# Minibinder against a bacterial VOC domain-containing protein

The target is a VOC domain-containing protein from Bacteria.

Target sequence: MHSKSNPVVWFEIYVQDMERAKSFYEAVLAIKLCEMPAPTAEMTMEMWSFPMDRETGMNTYGAGGMLVKMEGKSSGVGGTMVYFGCEDCAVEAARAVSHGGILIKEKTSIGEHGFIALVQDTEGNMIGFHSMVCKPSE

Starting binder: SEEREKLIKELRKIFREVFKIYFELGGDLDALLFMYGMAMYMVYKSGLSDEEIKSFVKSLEEIKKEAKEEFKKKRAQ

This is the structural model for those sequences.
């Protein structure tokens, strides 16, 4: 059951030099990043996840996320993406637009993991919404 | 064990869906980053050993290939 806790469910930080970025975050946060292998050998993206507590997963503090180096993903202004969880991301995206945001990616199915939508907020930041598969007539 | 076999089967199904959606969306990298990142997070939290995870990751290339071929067949119809 959802609660009134912090709604951030996922984040991505786009980087241009992965070794430089890893050194920064590992030193600043006193953590060790974990490499996430590219989905296939032909994909030229680099992804390093922030720590996950595999042994105590039910008690994980904070949202999951990763550093991403990928062509087309700029760093600096707009170089960070956060995803907010919600009941229906189409609703939140439409409400964002009615409050001065710009729709970038409409509600898009990601299968059994639900749906995502992307908007640009009033400050020019890209943000995401994520909702789970909606069950009929609950 | 039977529980582990069921878990691996479910994870394989999840990643097949990840690649299916990726192709259906025309290679949408935003969706891929989210889906793959979240799915790998599930793999790391699944209770599988490091060796089992490594073996599972090696299978992703074939899973993607199967999804791509299935996508091509649907478009040819």
């Amino acid at each position: 059951m959802h609660s009134k806790s912090n709604p951030v469910v996922w984040f991505e930080i786009y980087v241009q030099d992965m070794e430089r970025a890893k050194s920064f975050y590992e030193a600043v946060l006193a953590i060790k990043l974990c490499e996430m292998p590219a989905p296939t050998a032909e994909m030229t993206m680099e992804m390093w996840s922030f720590p996950m507590d595999r042994e105590t997963g039910m008690n994980t503090y904070g949202a999951g996320g990763m550093l991403v180096k990928m062509e087309g993903k700029s760093s600096g202004v707009g170089g960070t993406m956060v995803y907010f969880g919600c009941e229906d991301c189409a609703v939140e995206a439409a409400r964002a637009v009615s409050h001065g945001g710009i729709l970038i990616k409409e509600k898009t199915s990601i299968g059994e993991h639900g749906f995502i939508a992307l908007v640009q907020d009033t400050e020019g930041n890209m943000i995401g919404f994520h909702s789970m598969v909606c069950k009929p007539s609950e | 064990s039977e529980e582990r076999e069921k878990l691996i089967k479910e994870l394989r199904k999840i990643f097949r869906e990840v690649f299916k959606i990726y192709f259906e969306l025309g290679g949408d990298l935003d969706a891929l980053l989210f889906m793959y990142g979240m799915a790998m997070y599930m793999v790391y939290k699944s209770g599988l050993s490091d060796e089992e995870i490594k073996s599972f990751v090696k299978s992703l290339e074939e899973i993607k290939k199967e999804a791509k071929e299935e996508f091509k067949k649907k478009r040819a119809q």

The structures and the binding changes below all come from a structure prediction model, which scores each variant's interface; nothing here is measured.

## Trial 1: Ile14Lys + Met38Arg

The first reference is the starting design. Ile14, on the binder's helix 1, only grazes the target's His113. Met38, on helix 2, packs against the target's Trp10.

Predicted affinity increases, and both swaps carry forward into the new reference. Lys14 still only grazes His113, while Arg38 keeps the Trp10 packing and adds a side-chain H-bond to the backbone of Val9. That extra polar contact may help, though the pair is not separated.

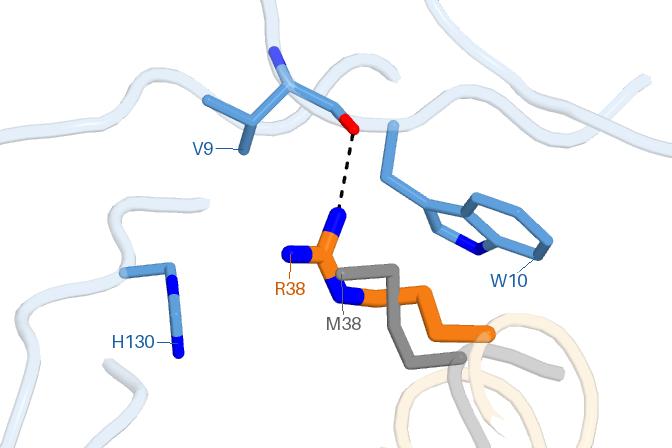
Close-up of Met38Arg, with the old side chain in gray, the new one in orange and target residues Val9, Trp10 and His130 in blue. Dashes in these pictures mark polar contacts in a single prediction; some don't hold up in repeat predictions, and the text doesn't count them.

## Trial 2: Tyr44Ile + Glu61Asp

Tyr44, on helix 2, packs on the target's Met52 and H-bonds to the backbone of Glu35. Glu61, on helix 3, lies lightly against Thr40 and Ala41.

The pair is predicted to be neutral, so the reference stays. Ile44 moves its packing to Met36, and Asp61 packs on Thr40 and H-bonds to the backbone of Ala41. Nearby, the binder's Tyr41 loses its packing on Trp10 and Gly64. Gains and losses may roughly cancel.

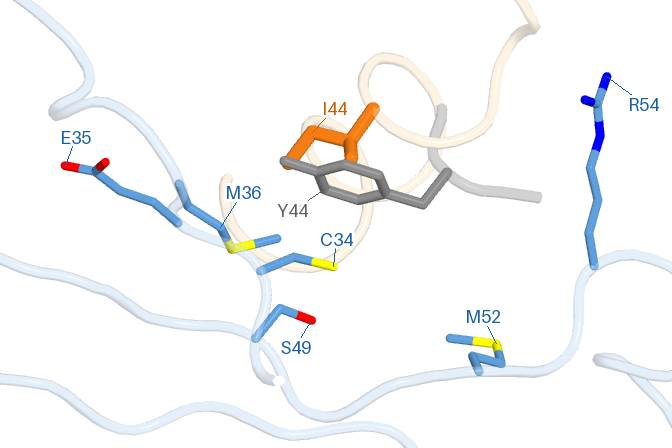
Close-up of Tyr44Ile, with target residues Cys34, Glu35, Met36, Ser49, Met52 and Arg54.

## Trial 3: Phe19His + Asp30Glu + Leu32Phe + Phe34Trp

Phe19, on helix 1, packs on the target's Pro39. The other three sit on helix 2: Asp30 forms salt bridges with Lys73 and Lys105, Leu32 packs on Pro39 and Met43, and Phe34 fills a pocket lined by Trp10, Tyr83, Ile110, Ile116 and His130.

Computed binding goes down, and the reference is unchanged. Glu30 keeps both salt bridges and Trp34 keeps the pocket contacts, adding Val9. His19, however, has no steady target contact, and Phe32 trades Pro39 for Met45. Lost greasy packing around Pro39 is a possible cause, but four swaps are mixed here.

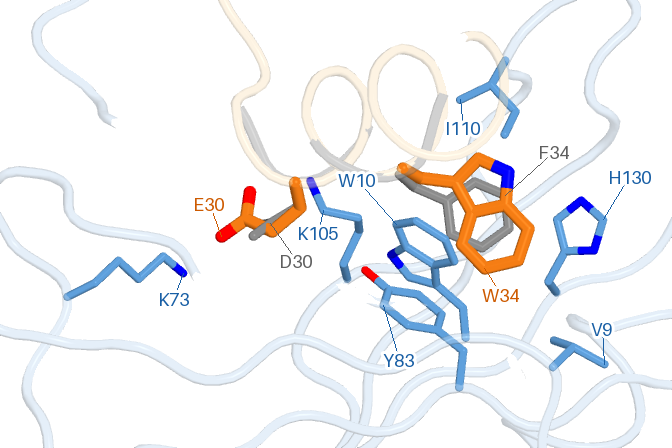
Close-up of Phe34Trp and Asp30Glu, with target residues Val9, Trp10, Lys73, Tyr83, Lys105, Ile110 and His130.

## Trial 4: Glu17Ser + Leu29Ile

Glu17, on helix 1, packs on the target's Glu112 and H-bonds to its backbone, yet the two negative charges sit close together. Leu29, at the start of helix 2, packs on Met70.

This variant is predicted to bind better and becomes the reference with both swaps. Ser17 still packs on Glu112 and now H-bonds to His113; Ile29 holds the same Met70 contact. Relief of like-charge repulsion is a plausible reason, though Ile29 may contribute too.

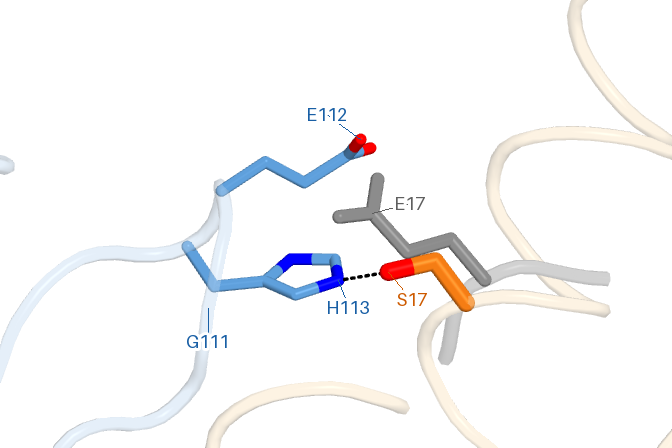
Close-up of Glu17Ser, with target residues Gly111, Glu112 and His113.

## Trial 5: Tyr44Ala + Lys45Ile

Tyr44 is as before, packed on Met52 with an H-bond to the backbone of Glu35. Its helix 2 neighbour Lys45 lightly touches the target's Met52 and Asp53.

The model sees no real change in binding, and the reference stands. Ala44 is left brushing Arg54, while Ile45 packs on Met52 and Gly57. The new hydrophobic contact may offset the lost tyrosine.

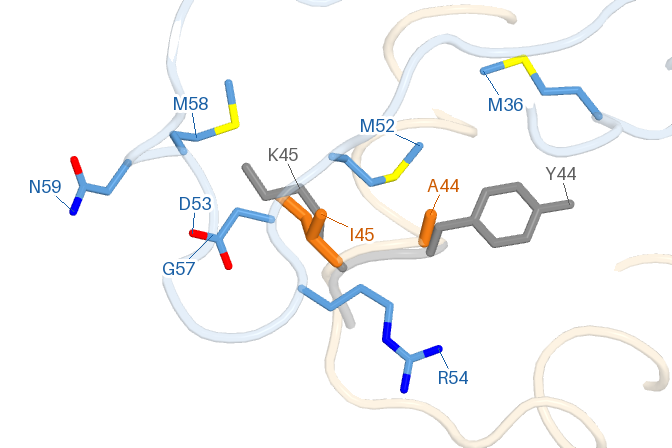
Close-up of Lys45Ile and Tyr44Ala, with target residues Met36, Met52, Asp53, Arg54, Gly57, Met58 and Asn59.

## Trial 6: Ile21Val + Tyr44Leu + Lys45Asn + Glu61Pro

Ile21, on helix 1, packs on the target's Ile110. Tyr44 and Lys45 have the contacts just described, and Glu61 packs on Thr40 and H-bonds to the backbone of Ala41.

The combination is predicted to be beneficial, and all four swaps enter the reference. Val21 keeps Ile110, Leu44 packs on Met36, and Asn45 packs on Met52. Pro61 makes no steady contact, and the binder's Lys14 loses a salt bridge with Glu112. The contacts don't explain the gain.

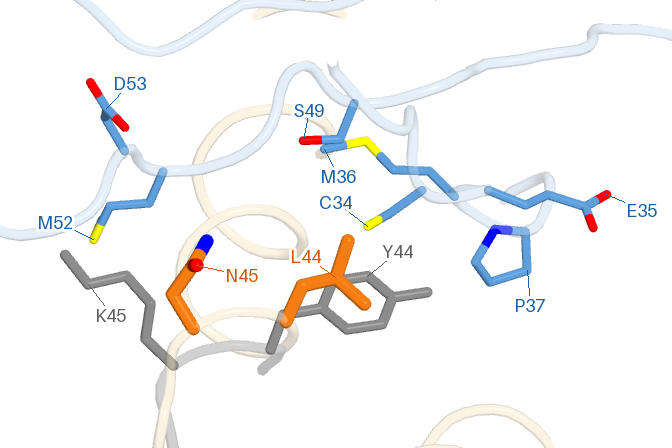
Close-up of Tyr44Leu and Lys45Asn, with target residues Cys34, Glu35, Met36, Pro37, Ser49, Met52 and Asp53.

## Trial 7: Gly37Asn + Arg38Leu

Both residues lie on helix 2. Gly37 passes close to the target's Trp10, Met36 and Met66, and Arg38 packs on Trp10 while H-bonding to the backbone of Val9.

Predicted affinity decreases sharply; the reference stays. Asn37 packs on Trp10 and Met66, but Leu38 only skims Trp10 and cannot replace the H-bond. The binder's Phe34 also loses Trp10, and Asp30 its salt bridge with Lys73. A bulkier, polar residue in the tight spot at 37 may add to the damage.

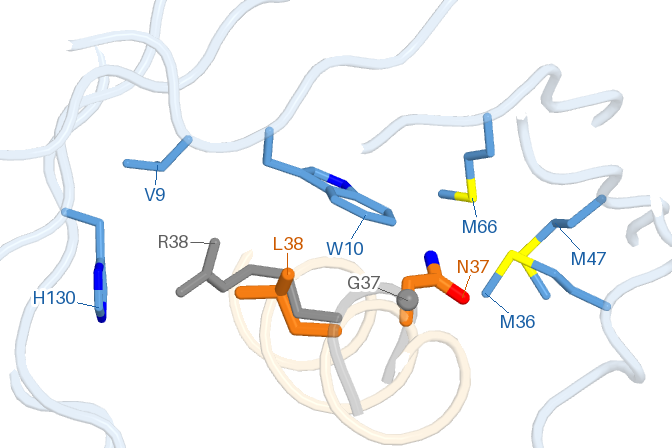
Close-up of Gly37Asn and Arg38Leu, with target residues Val9, Trp10, Met36, Met47, Met66 and His130.

## Trial 8: Asp28Gln + Ile29Tyr

Asp28, in the loop before helix 2, forms a salt bridge with the target's Lys105. Ile29 packs on Met70.

The variant is predicted to bind worse, and neither swap is kept. Gln28 still H-bonds to Lys105, and Tyr29 packs on both Met70 and Lys73. A neutral side chain gives up the charge attraction to lysine, which is the likeliest cost.

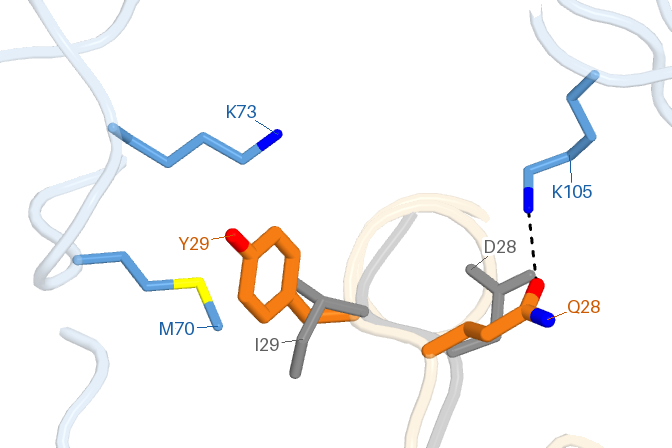
Close-up of Ile29Tyr and Asp28Gln, with target residues Met70, Lys73 and Lys105.

## Trial 9: Asp30His + Leu44Phe

Asp30 bridges the target's Lys73 and Lys105 and packs on Lys105 and Leu118. Leu44, further along helix 2, packs on Met36.

Computed binding goes down, leaving the reference as it was. Phe44 gains contacts with Cys34, Glu35 and Ser49 while keeping Met36, but His30 retains only Leu118. Losing a negative charge between two lysines probably outweighs the extra packing at 44.

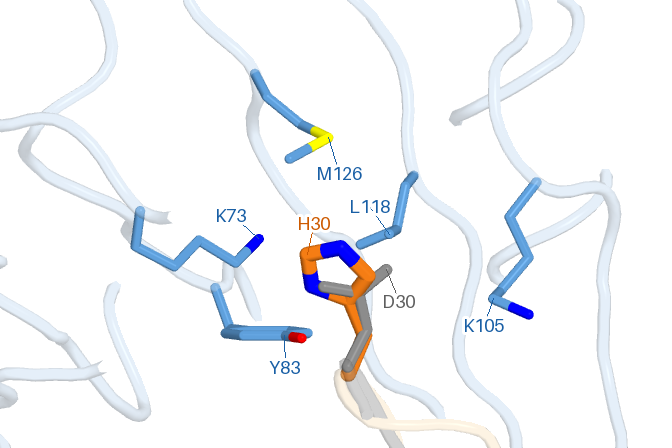
Close-up of Asp30His, with target residues Lys73, Tyr83, Lys105, Leu118 and Met126.

## Trial 10: Ala31Val + Leu44Met

Ala31, on helix 2, sits lightly against the target's Ile110 and Ile116. Leu44 packs on Met36.

The outcome is about level with the reference, which stays. Val31 packs properly on both isoleucines, and Met44 adds Cys34 to Met36. Meanwhile the binder's Asp30 loses its contacts with Lys105, so added packing may be paid for in lost charge pairing.

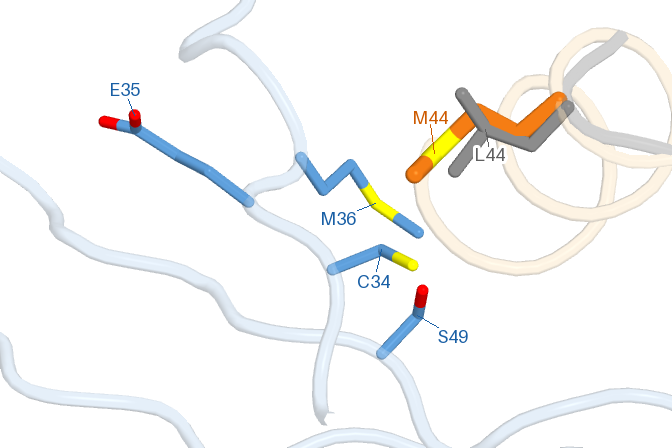
Close-up of Leu44Met, with target residues Cys34, Glu35, Met36 and Ser49.

## Trial 11: Leu25Gln + Tyr36Leu

Leu25, near the end of helix 1, packs on the target's Thr108. Tyr36, in the middle of helix 2, packs on Ala38, Pro39 and Met47 and H-bonds to the backbone of Pro37.

This pair is predicted to be strongly deleterious, and the reference holds. Gln25 swaps packing for an H-bond to the backbone of Ser109. Leu36 keeps Pro39 and Met47 but has no hydroxyl with which to H-bond to Pro37, a likely part of the loss.

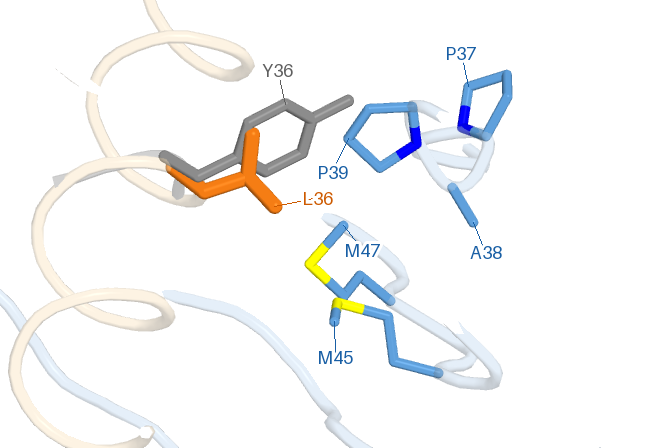
Close-up of Tyr36Leu, with target residues Pro37, Ala38, Pro39, Met45 and Met47.

## Trial 12: Ser17Arg + Tyr22Met + Tyr41Ser + Asn45Glu

Ser17 packs on the target's Glu112 and H-bonds to His113. Tyr22, on helix 1, packs on Met43. On helix 2, Tyr41 packs on Trp10, Met52 and Gly64, and Asn45 packs on Met52.

Predicted affinity decreases, so none of the four is adopted. Arg17 gains a salt bridge with Glu112 and Glu45 packs on Arg54, but Met22 loses steady contact and Ser41 barely reaches the target. The two missing tyrosine contacts are the likelier cause.

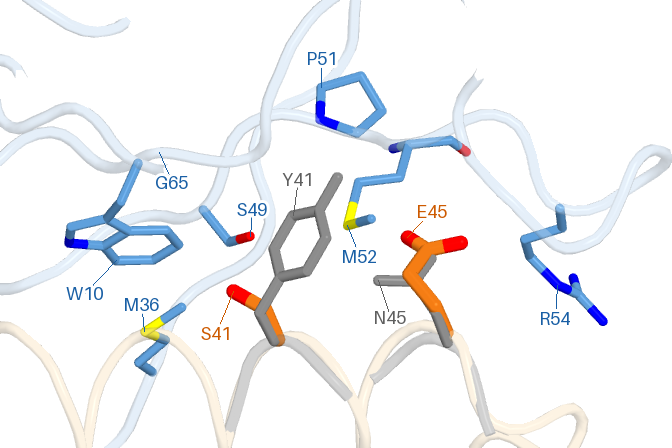
Close-up of Tyr41Ser and Asn45Glu, with target residues Trp10, Met36, Ser49, Pro51, Met52, Arg54 and Gly65.

## Trial 13: Val21Phe + Ile29Ser

Val21 packs on the target's Ile110, and Ile29 on Met70.

The swaps are predicted to be neutral together; the reference remains. Phe21 adds Gly111 to Ile110, and Ser29 still touches Met70. A larger hydrophobic at 21 may compensate for a smaller, polar residue at 29.

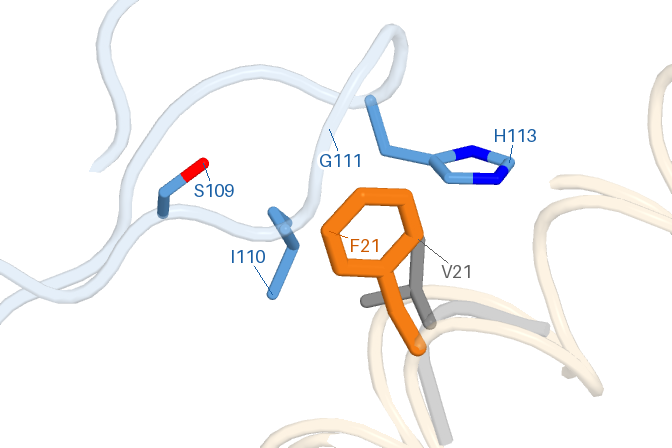
Close-up of Val21Phe, with target residues Ser109, Ile110, Gly111 and His113.

## Trial 14: Asp28Glu + Leu33Tyr

Asp28 holds its salt bridge with the target's Lys105. Leu33, on helix 2, packs on Met66, Val68 and Met70.

Computed binding falls a long way, and the reference is kept. Glu28 preserves the salt bridge, and Tyr33 touches even more, adding Met45 and Met47. Yet the binder's Asp30 loses Lys105 and Leu32 loses Met43, so the larger ring may disturb its neighbours.

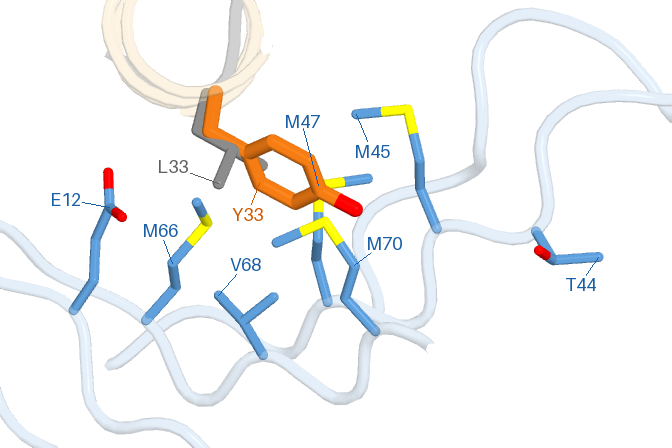
Close-up of Leu33Tyr, with target residues Glu12, Thr44, Met45, Met47, Met66, Val68 and Met70.

## Trial 15: Leu25Phe + Asp30Arg

Leu25 packs on the target's Thr108, and Asp30 pairs with Lys73 and Lys105.

The variant is predicted to bind far worse, and the reference stays. The model cannot place this complex reliably, so there are no new contacts to interpret. Arginine facing two lysines would be expected to repel them.

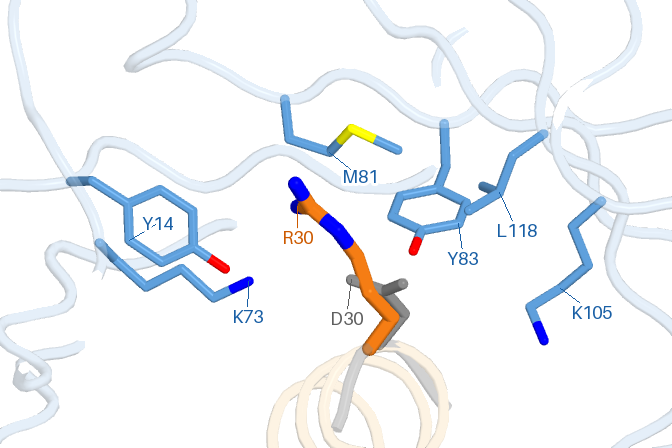
Close-up of Asp30Arg, with target residues Tyr14, Lys73, Met81, Tyr83, Lys105 and Leu118.

## Trial 16: Tyr22Gln + Asp28Gln

Tyr22 packs on the target's Met43, and Asp28 forms its salt bridge with Lys105.

Predicted affinity drops heavily, with the reference unchanged. Again the modelled placement is too uncertain to read contacts from. Both swaps remove something suited to the site, an aromatic ring beside a methionine and a negative charge beside a lysine, and either could matter.

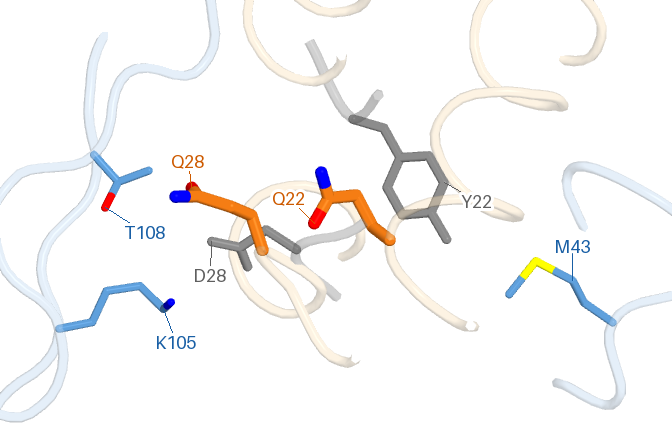
Close-up of Asp28Gln and Tyr22Gln, with target residues Met43, Lys105 and Thr108.

## Trial 17: Asp30Asn + Leu33Lys

Asp30 has its two lysine salt bridges, and Leu33 its packing on the target's Met66, Val68 and Met70.

The pair is predicted to be severely deleterious and is dropped. Asn30 keeps only Leu118. Lys33 finds a salt bridge with Glu12 and packs on Tyr14 and Met70, but leaves Met66 and Val68. Lost charge pairing and a charged residue in a greasy patch both fit the result.

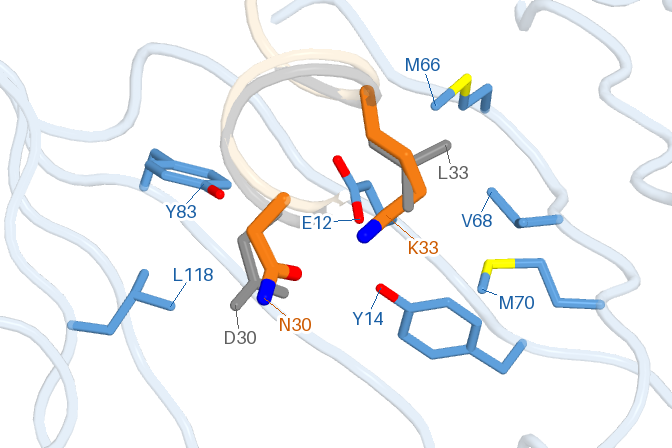
Close-up of Leu33Lys and Asp30Asn, with target residues Glu12, Tyr14, Met66, Val68, Met70, Tyr83 and Leu118.

## Trial 18: Met40Trp + Lys64Phe

Met40, on helix 2, packs on the target's Met36 and Pro37. Lys64, on helix 3, packs on and H-bonds to Thr40 and forms a salt bridge with Glu42.

The variant is predicted to bind better, and both swaps join the reference. Trp40 holds the same two residues, while Phe64 gives up the polar contacts to pack on Pro39, Thr40 and Met43. More hydrophobic surface against prolines and methionines is a reasonable explanation, shared between the two.

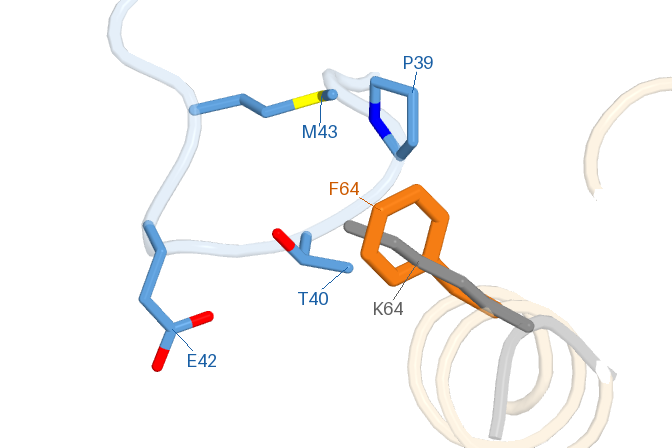
Close-up of Lys64Phe, with target residues Pro39, Thr40, Glu42 and Met43.

## Trial 19: Ser17Trp + Leu60Arg

Ser17 packs on the target's Glu112 and H-bonds to His113. Leu60, on helix 3, lies lightly against Pro37 and Pro39.

Computed binding goes down by a large margin, and the reference stands. Trp17 keeps Glu112 but loses the His113 H-bond, and the binder's Lys14 loses its salt bridge with Glu112. Arg60 gains packing on Pro37 and Ala38 and an H-bond to the latter's backbone. The losses around Glu112 may weigh more.

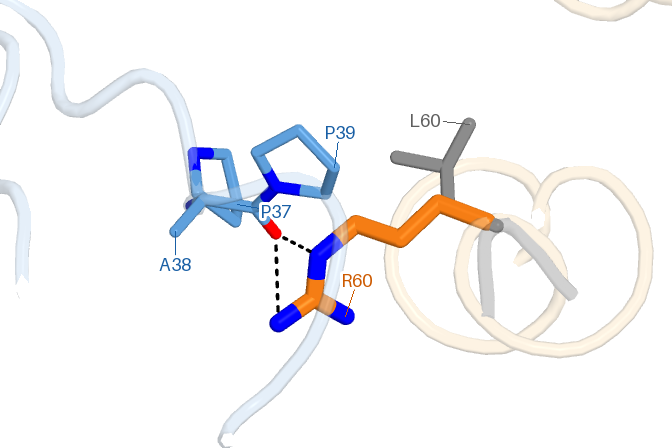
Close-up of Leu60Arg, with target residues Pro37, Ala38 and Pro39.

## Final design

The best design is the reference set in Trial 18, predicted to bind much better than the starting binder. It carries Ile14Lys, Glu17Ser, Ile21Val, Leu29Ile, Met38Arg, Met40Trp, Tyr44Leu, Lys45Asn, Glu61Pro and Lys64Phe.

Final binder: SEEREKLIKELRKKFRSVFKVYFELGGDIDALLFMYGRAWYMVLNSGLSDEEIKSFVKSLPEIFKEAKEEFKKKRAQ

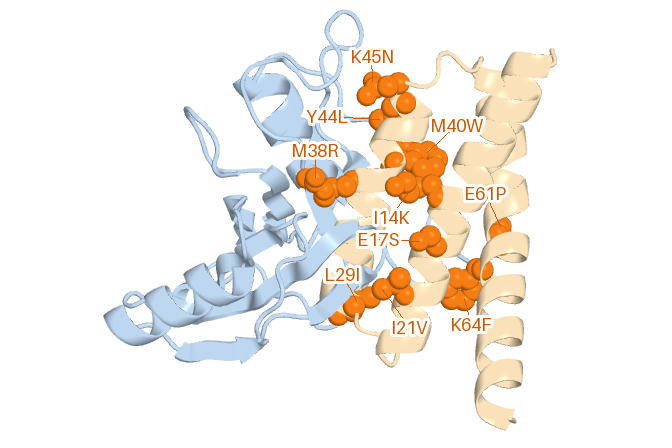
The whole final complex, with the target in pale blue, the binder in pale orange and the side chains that differ from the start as orange spheres.

## What this target wants from a binder

The predictions favor a hydrophobic helix 2 flanked by well-placed charge. Leu33 and Phe34 cover the greasy patch from Trp10 to Met70 and Ile110; every variant that alters either scores worse, always alongside other swaps. Position 33 seems to want a medium-sized aliphatic residue, neither charged nor a bulky ring.

Negative charge belongs opposite Lys73 and Lys105. Aspartate at 28 and 30 is the safest choice: all tested replacements sit in losing variants, including glutamate, which keeps its salt bridges. Neutral or positive residues at 30 are best avoided.

Tyrosine looks favored at 22, 36 and 41, and leucine at 25, though no swap there was tested alone. At 38, arginine appears in a gain and its replacement by leucine in a large loss, so a side chain that reaches the backbone of Val9 while packing on Trp10 is preferred. Glycine at 37 is best left alone.

Near Glu112, a small polar residue at 17 does better than glutamate, and the variants with arginine or tryptophan there fare worse. Around Met36 to Met43, the aromatics at 40 and 64 come with a predicted gain, but their shares are unknown. Positions 21, 29 and 44 tolerate several side chains, so they are poor places to expect large improvements.